Student: The target is the bacterial UPF0235 protein Thena_0803. Its site combines strands, one face of a helix and loops, including the C-terminal stretch. The binder is a nanobody, numbered sequentially rather than by an antibody scheme.

Target: MDYKIELKVTPNAKKESIEIKDGKIYCKVSAPPEDGKANRRVIELISEFFDCKRKDVEIFSGEKSKNKILLIKSENIFKKIKGWEQ

Starting binder: QVQLVESGGGSVQAGGSLRLSCAASGSIDSKFFMAWFRQAPGKGREGVAVILDRGLYADAVKGRFTISQDNAKNTLYLQMNSLKPEDTAMYYCAALRFSLDVGGGSKFHSEAYWGQGTQVTVSS

This is the structural model for those sequences.
């Protein structure tokens, strides 16, 4: 299963988080944007957020942009949302 | 607090269409997102669709169902086309909050408000 998920990335954040606001996913990472550092940390946090493997998360578009589309290969990316398939 | 009221359910023959509505009232802030769930007789509740930027769907309904939202009226919709008998279920609207905070120890936050449901019955 391939899910395309749009998100907004804030690099160099003092605190790391993922939250949803106005139907859009916001990801704050402490890593700087250079040399793919922020991108790698985004993949780590997103894989934790959706409870999937890091190898199953990749940047589909926006590698050098704060506005990214991720491709997530998972059977159910919302399994941690209460009531989704619990 | 938050109240969700579904409508638009009913009986229809296989291949037919229905449009469900969910009116939201109360204190829903922008950190909540809306979704449709369903529960068939003798089964657990399952996710159908969530309204995020592109709409995310369960595999069983992809290409047949469309989730949408009218922000001005706080109303969530589910357009259900090409209905099958296996779509027979009580359909629930939900308002969900889901986040991850990493500082000071990783914590997932999940919160849900549920409607009372609207019945959809699809006969062959």
């Amino acid at each position: 299963m391939d899910y395309k998920i749009e998100l907004k990335v804030t690099p160099n954040a003092k605190k790391e988080s993922i939250e949803i606001k106005d139907g859009k996913i916001y990801c704050k990472v402490s890593a700087p944007p250079e040399d793919g550092k922020a991108n790698r940390r985004v993949i780590e946090l997103i894989s934790e957020f959706f409870d999937c493997k890091r190898k199953d998360v990749e940047i589909f578009s926006g590698e050098k942009s704060k506005n990214k589309i991720l491709l997530i290969k998972s059977e159910n990316i919302f399994k941690k949302i209460k009531g989704w398939e619990q | 607090q938050v109240q969700l009221v579904e409508s638009g359910g009913g009986s229809v023959q296989a291949g037919g269409s229905l449009r469900l509505s969910c009116a939201a009232s109360g204190s829903i802030d922008s950190k909540f997102f809306m979704a449709w769930f369903r529960q068939a007789p003798g089964k657990g509740r399952e996710g159908v669709a969530v309204i995020l930027d592109r709409g995310l769907y369960a595999d069983a309904v992809k290409g047949r169902f469309t989730i949408s939202q009218d922000n001005a009226k706080n109303t969530l919709y589910l357009q259900m086309n090409s209905l099958k008998p296996e779509d027979t279920a009580m359909y629930y609207c939900a308002a969900l909050r889901f986040s991850l905070d990493v500082g000071g120890g990783s914590k997932f936050h999940s919160e849900a408000y549920w409607g009372q449901g609207t019945q959809v019955t699809v006969s062959s």

Tutor: The structures and outcomes we discuss are computed predictions, plausible but untested by experiment. Each variant is compared with the reference, the best design so far.

Student: Binder L96 in CDR3 rests against target I81. What does L96->P do?

Tutor: It ranks far lower, and no reliable pose emerges. Proline restricts the backbone and removes an amide hydrogen, so it may distort the base of CDR3.

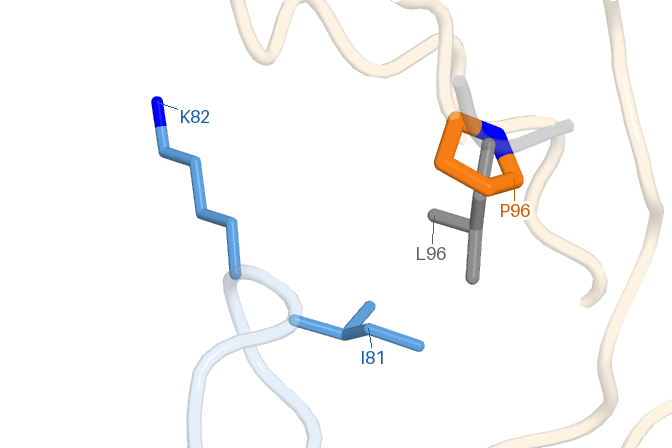
L96->P laid onto the earlier pose near target I81 and K82, with the old side chain gray, the new one orange and target residues blue. Dashes in these pictures mark polar contacts in a single prediction; a bond that most other predictions lack is treated as absent in the text.

Student: Binder V102 in CDR3 touches target E16 and L45, with a backbone hydrogen bond to E16. What about V102->K?

Tutor: That is inferior by the score. Lysine finds no steady partner, the pose shifts, and backbone bonds to target I18 and D22 also disappear. Valine probably suits the extended backbone needed for pairing here.

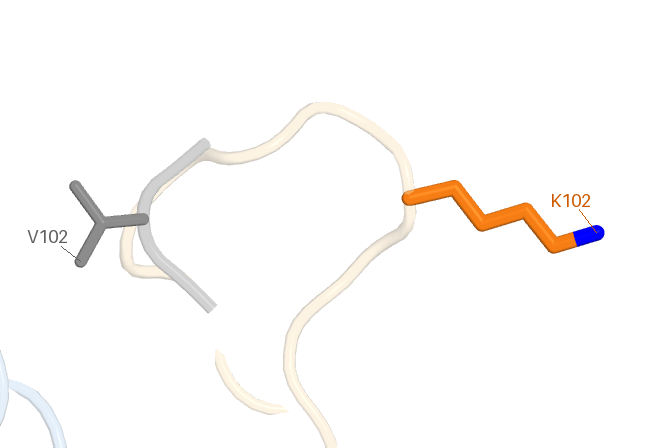
V102->K, with the earlier binder laid onto the variant's pose.

Student: R54->G removes a CDR2 side chain that forms a salt bridge with target E6. How does it fare?

Tutor: The ranking is about unchanged. Glycine makes no lasting contact, while binder R45 gains a salt bridge with target E85. The original bridge may be dispensable, or its loss offset. The reference keeps R54.

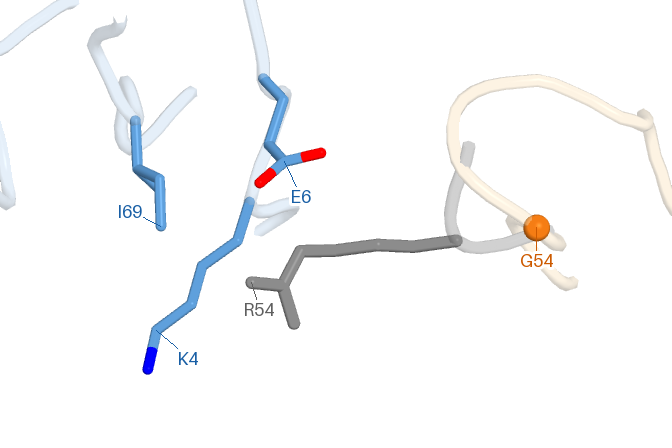
R54->G with target K4, E6 and I69.

Student: Binder F98 in CDR3 lies against target F49, K80 and I81. What happens with F98->A?

Tutor: It ranks higher and becomes the reference. Alanine still touches target F49 and also meets W84. The rigid ring may have crowded this hydrophobic patch.

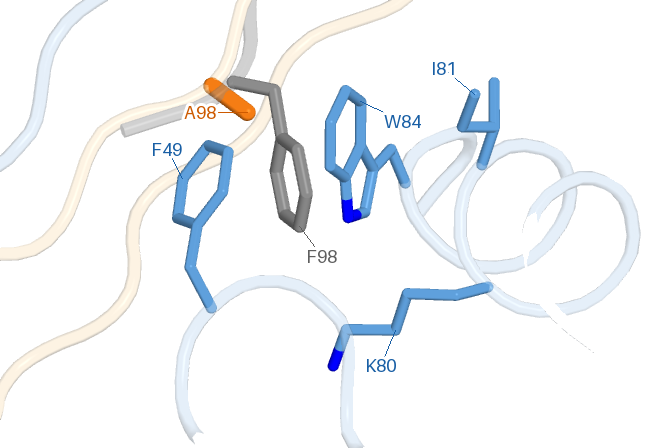
F98->A with target F49, K80, I81 and W84.

Student: And L52->E, where the CDR2 leucine contacts target I20 and G23?

Tutor: It is predicted to destabilize the complex greatly, leaving no dependable pose. The likely cost is burying a charge against a nonpolar surface.

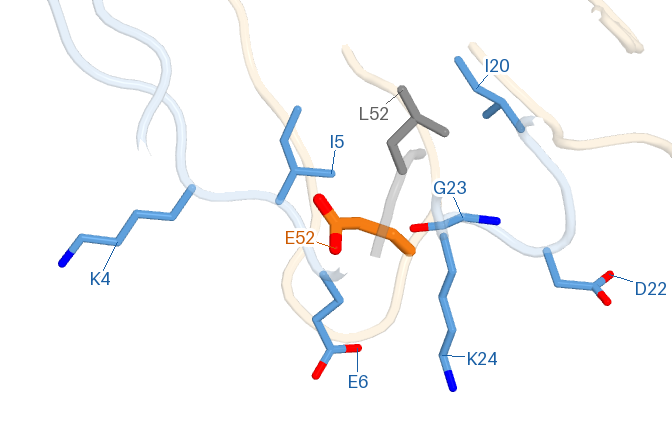
L52->E with target residues including E6, I20, D22 and G23.

Student: Binder S106 in CDR3 hydrogen-bonds to target E48. What does S106->H change?

Tutor: Little by the score, so serine stays. Histidine keeps the bond and also leans on that glutamate, apparently without net benefit.

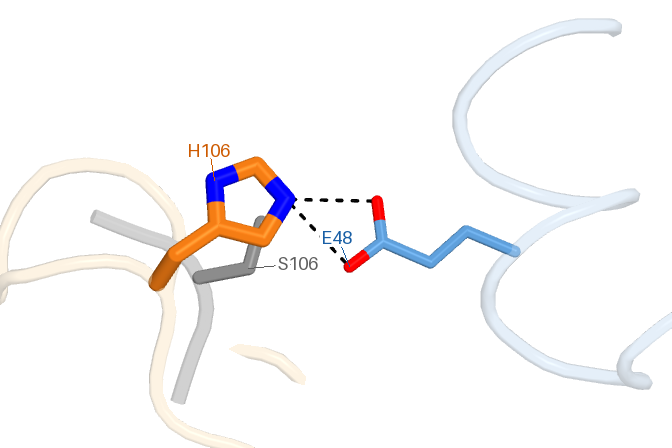
S106->H with target E48.

Student: Binder F33 in CDR1 sits against target I20 and W84. How does F33->D compare?

Tutor: It is far inferior by the score. Aspartate only grazes those residues, and although new contacts appear elsewhere, binder D53 loses its backbone bond to target G23. This patch seems to need hydrophobic cover, which a short, charged side chain cannot give.

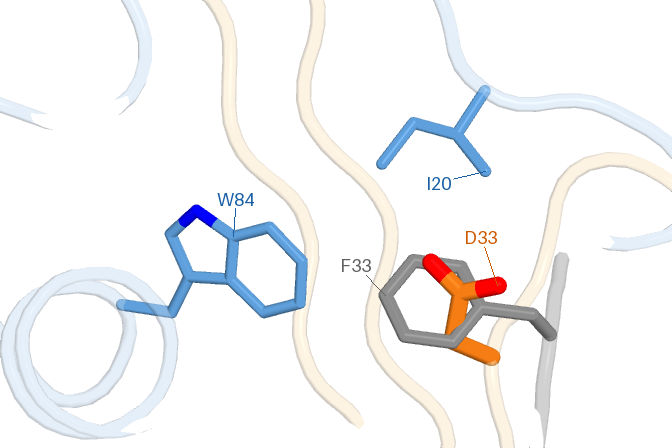
F33->D with target I20 and W84.

Student: Binder A98 now touches target F49 and W84. What about A98->R?

Tutor: The two rank about equally, and alanine is retained. Arginine lies against target F49 and hydrogen-bonds to its backbone. Smallness is therefore not essential; a flexible chain may adapt where phenylalanine fits less easily.

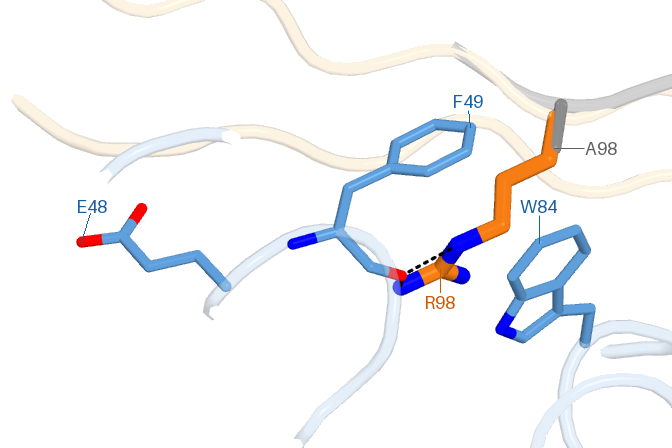
A98->R with target E48, F49 and W84.

Student: Binder A58 in CDR2 just brushes target F78. What comes of A58->L?

Tutor: There is no appreciable change in rank, and it is not kept. Leucine makes no stable contact, suggesting that this position is peripheral.

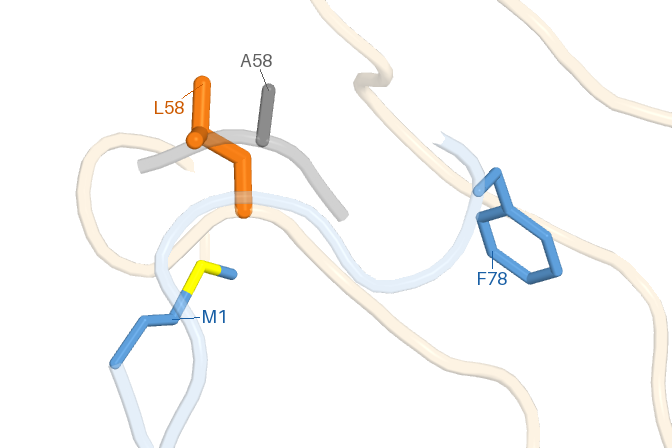
A58->L with target M1 and F78.

Student: Binder K31 in CDR1 makes only glancing contact with target I20 and K21. And K31->I?

Tutor: It ranks much lower. Isoleucine grazes target I20 in a shifted pose. Binder F32 takes over from F33 against that residue, and backbone bonds to target D22 and G23 are lost. Perhaps branching close to the backbone reshapes CDR1.

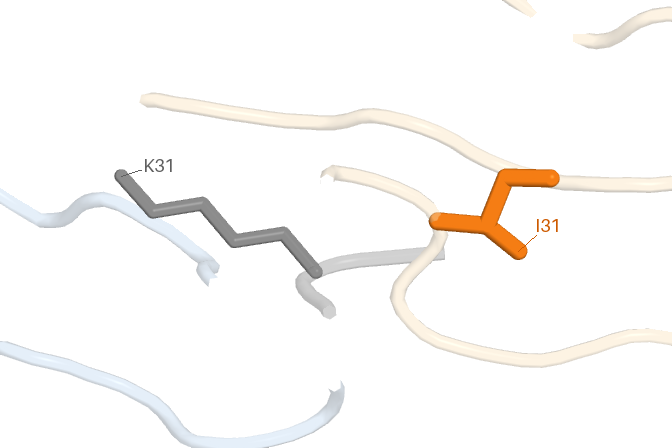
K31->I, with the earlier binder laid onto the variant's pose.

Student: Binder L56 in CDR2 touches target I5. What does L56->F do?

Tutor: It is predicted to stabilize the complex and joins A98 in the reference. Phenylalanine reaches target Y3, I5 and F78, while binder R54 gains a hydrogen bond to the backbone of target K4. The broader ring probably covers this partly aromatic patch more fully.

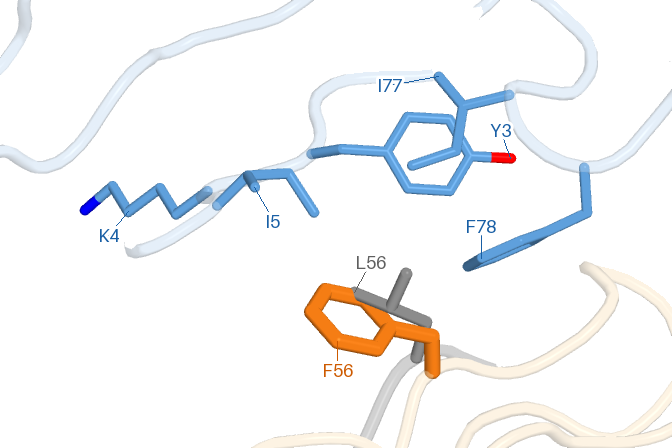
L56->F with target Y3, K4, I5, I77 and F78.

Student: In this reference, binder V102 touches target E16 and pairs with its backbone. How does V102->K fare here?

Tutor: It ranks far lower, with no trustworthy pose. Lysine is disfavored in both backgrounds despite the nearby glutamate, suggesting that local fit matters more than opposite charges.

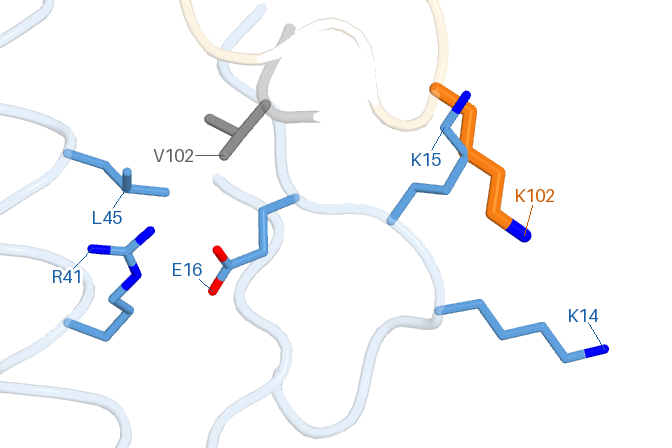
V102->K laid onto the earlier pose near target K14, K15, E16, R41 and L45.

Student: Binder L100 in CDR3 nestles among target I18, E48 and F49, with a backbone bond to I18. What about L100->W?

Tutor: By the score it is far inferior. Tryptophan keeps those interactions and adds target L45, but binder S30, L52 and A112 lose packing elsewhere. Accommodating the large ring may compromise the wider fit, though the local contacts do not explain so large a drop.

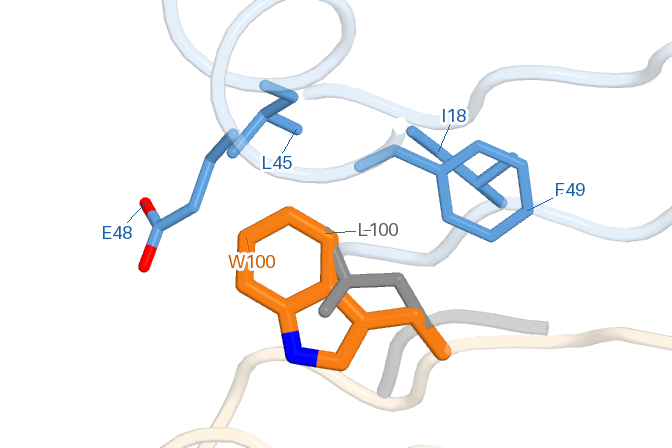
L100->W with target I18, L45, E48 and F49.

Student: D59->K reverses the charge of a CDR2 residue touching target M1. What follows?

Tutor: The rank holds about level, and aspartate stays. Lysine touches the same methionine, so charge seems unimportant to that contact.

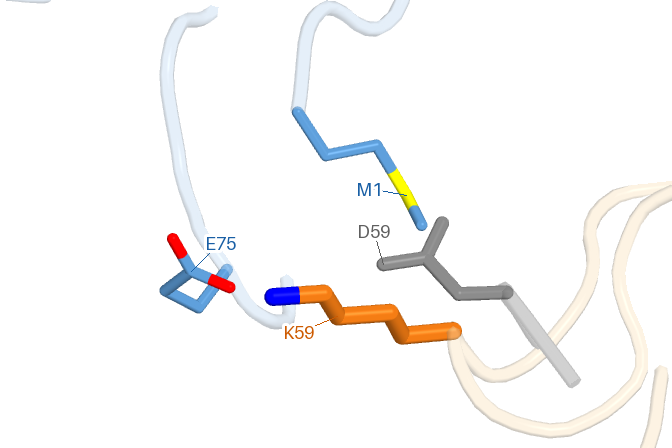
D59->K with target M1 and E75.

Student: Binder F108 in CDR3 rests on target F49 and K80. How about F108->V?

Tutor: That is predicted to destabilize the complex. Valine loses both contacts and only skims target E48. It is probably too short to replace the ring.

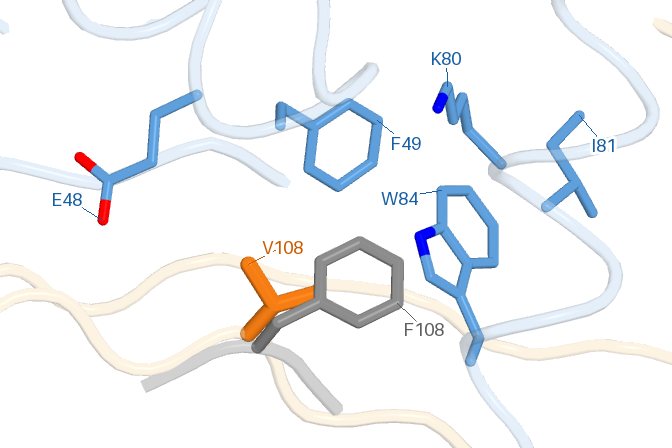
F108->V with target residues including E48, F49 and K80.

Student: Returning to binder D59 against target M1, what does D59->E do?

Tutor: It is essentially tied with the reference and is not adopted. Glutamate keeps the contact, as lysine does, which again suggests a tolerant position.

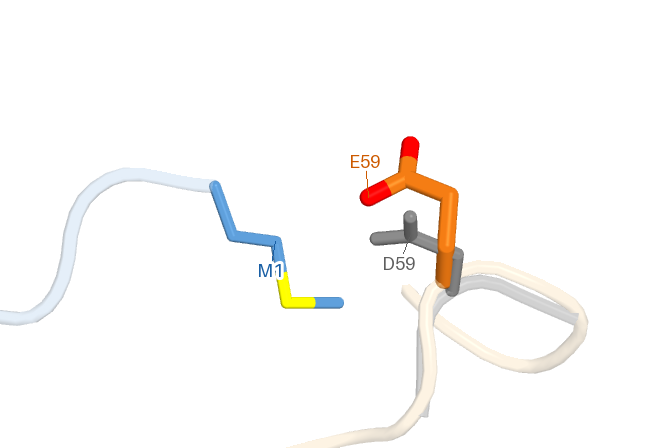
D59->E with target M1.

Student: Binder K31 now forms a salt bridge with target E19. What happens with K31->Y?

Tutor: The ranking scarcely moves, so lysine remains. Tyrosine trades the bridge for contact with target K21. Positive charge thus seems optional, and isoleucine's problem may be its shape, although that mutation belongs to an earlier reference.

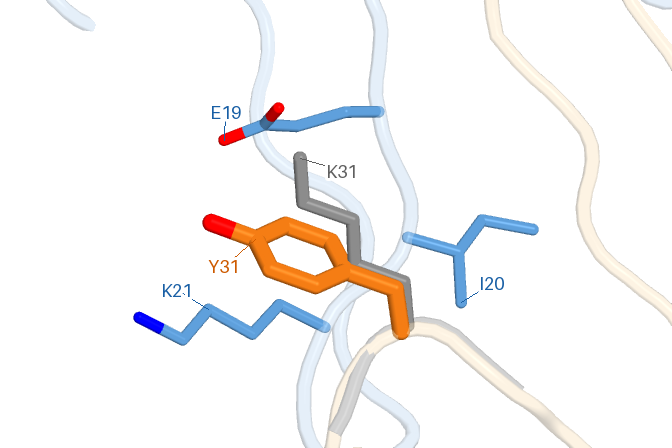
K31->Y with target E19, I20 and K21.

Student: Binder V50 in CDR2 contacts target F78 and W84. And V50->T?

Tutor: It is comparable by the score, and valine stays. Threonine preserves both contacts, probably because the two side chains have nearly the same shape.

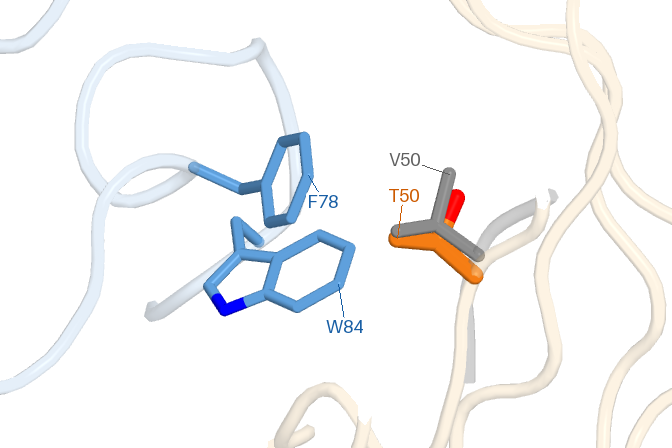
V50->T with target F78 and W84.

Student: Which design ranks highest overall?

Tutor: The one carrying F98->A and L56->F. It is far superior to the start by the score, and its interface is predicted with confidence.

Final binder: QVQLVESGGGSVQAGGSLRLSCAASGSIDSKFFMAWFRQAPGKGREGVAVILDRGFYADAVKGRFTISQDNAKNTLYLQMNSLKPEDTAMYYCAALRASLDVGGGSKFHSEAYWGQGTQVTVSS

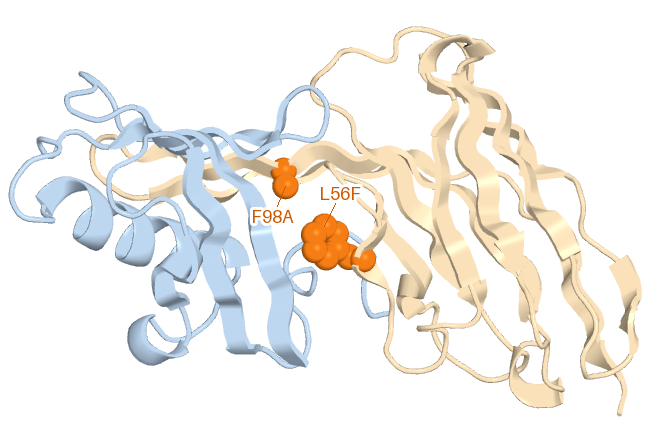
The final complex, with the target pale blue, the binder pale orange, and binder A98 and F56 as orange spheres.

Student: So what does this target want from a binder?

Tutor: The predictions favor well-fitted hydrophobic side chains alongside backbone pairing. Binder S30, D53, L100 and V102 bond to the backbones of target D22, G23, I18 and E16, respectively. Binder F33 and L52 cover target I20. Phenylalanine suits binder position 56, against target Y3, I5 and F78, and position 108, against target F49 and K80.

Elsewhere on the binder, they favor leucine over tryptophan at 100, valine at 102, and alanine or flexible arginine over phenylalanine at 98. Positions 50, 54, 58, 59 and 106 tolerate the mutations tried without clear gain. The predictions argue against acidic residues at 33 and 52, lysine at 102, proline at 96 and isoleucine at 31, and against adding bulk at the expense of contacts across the rest of the interface.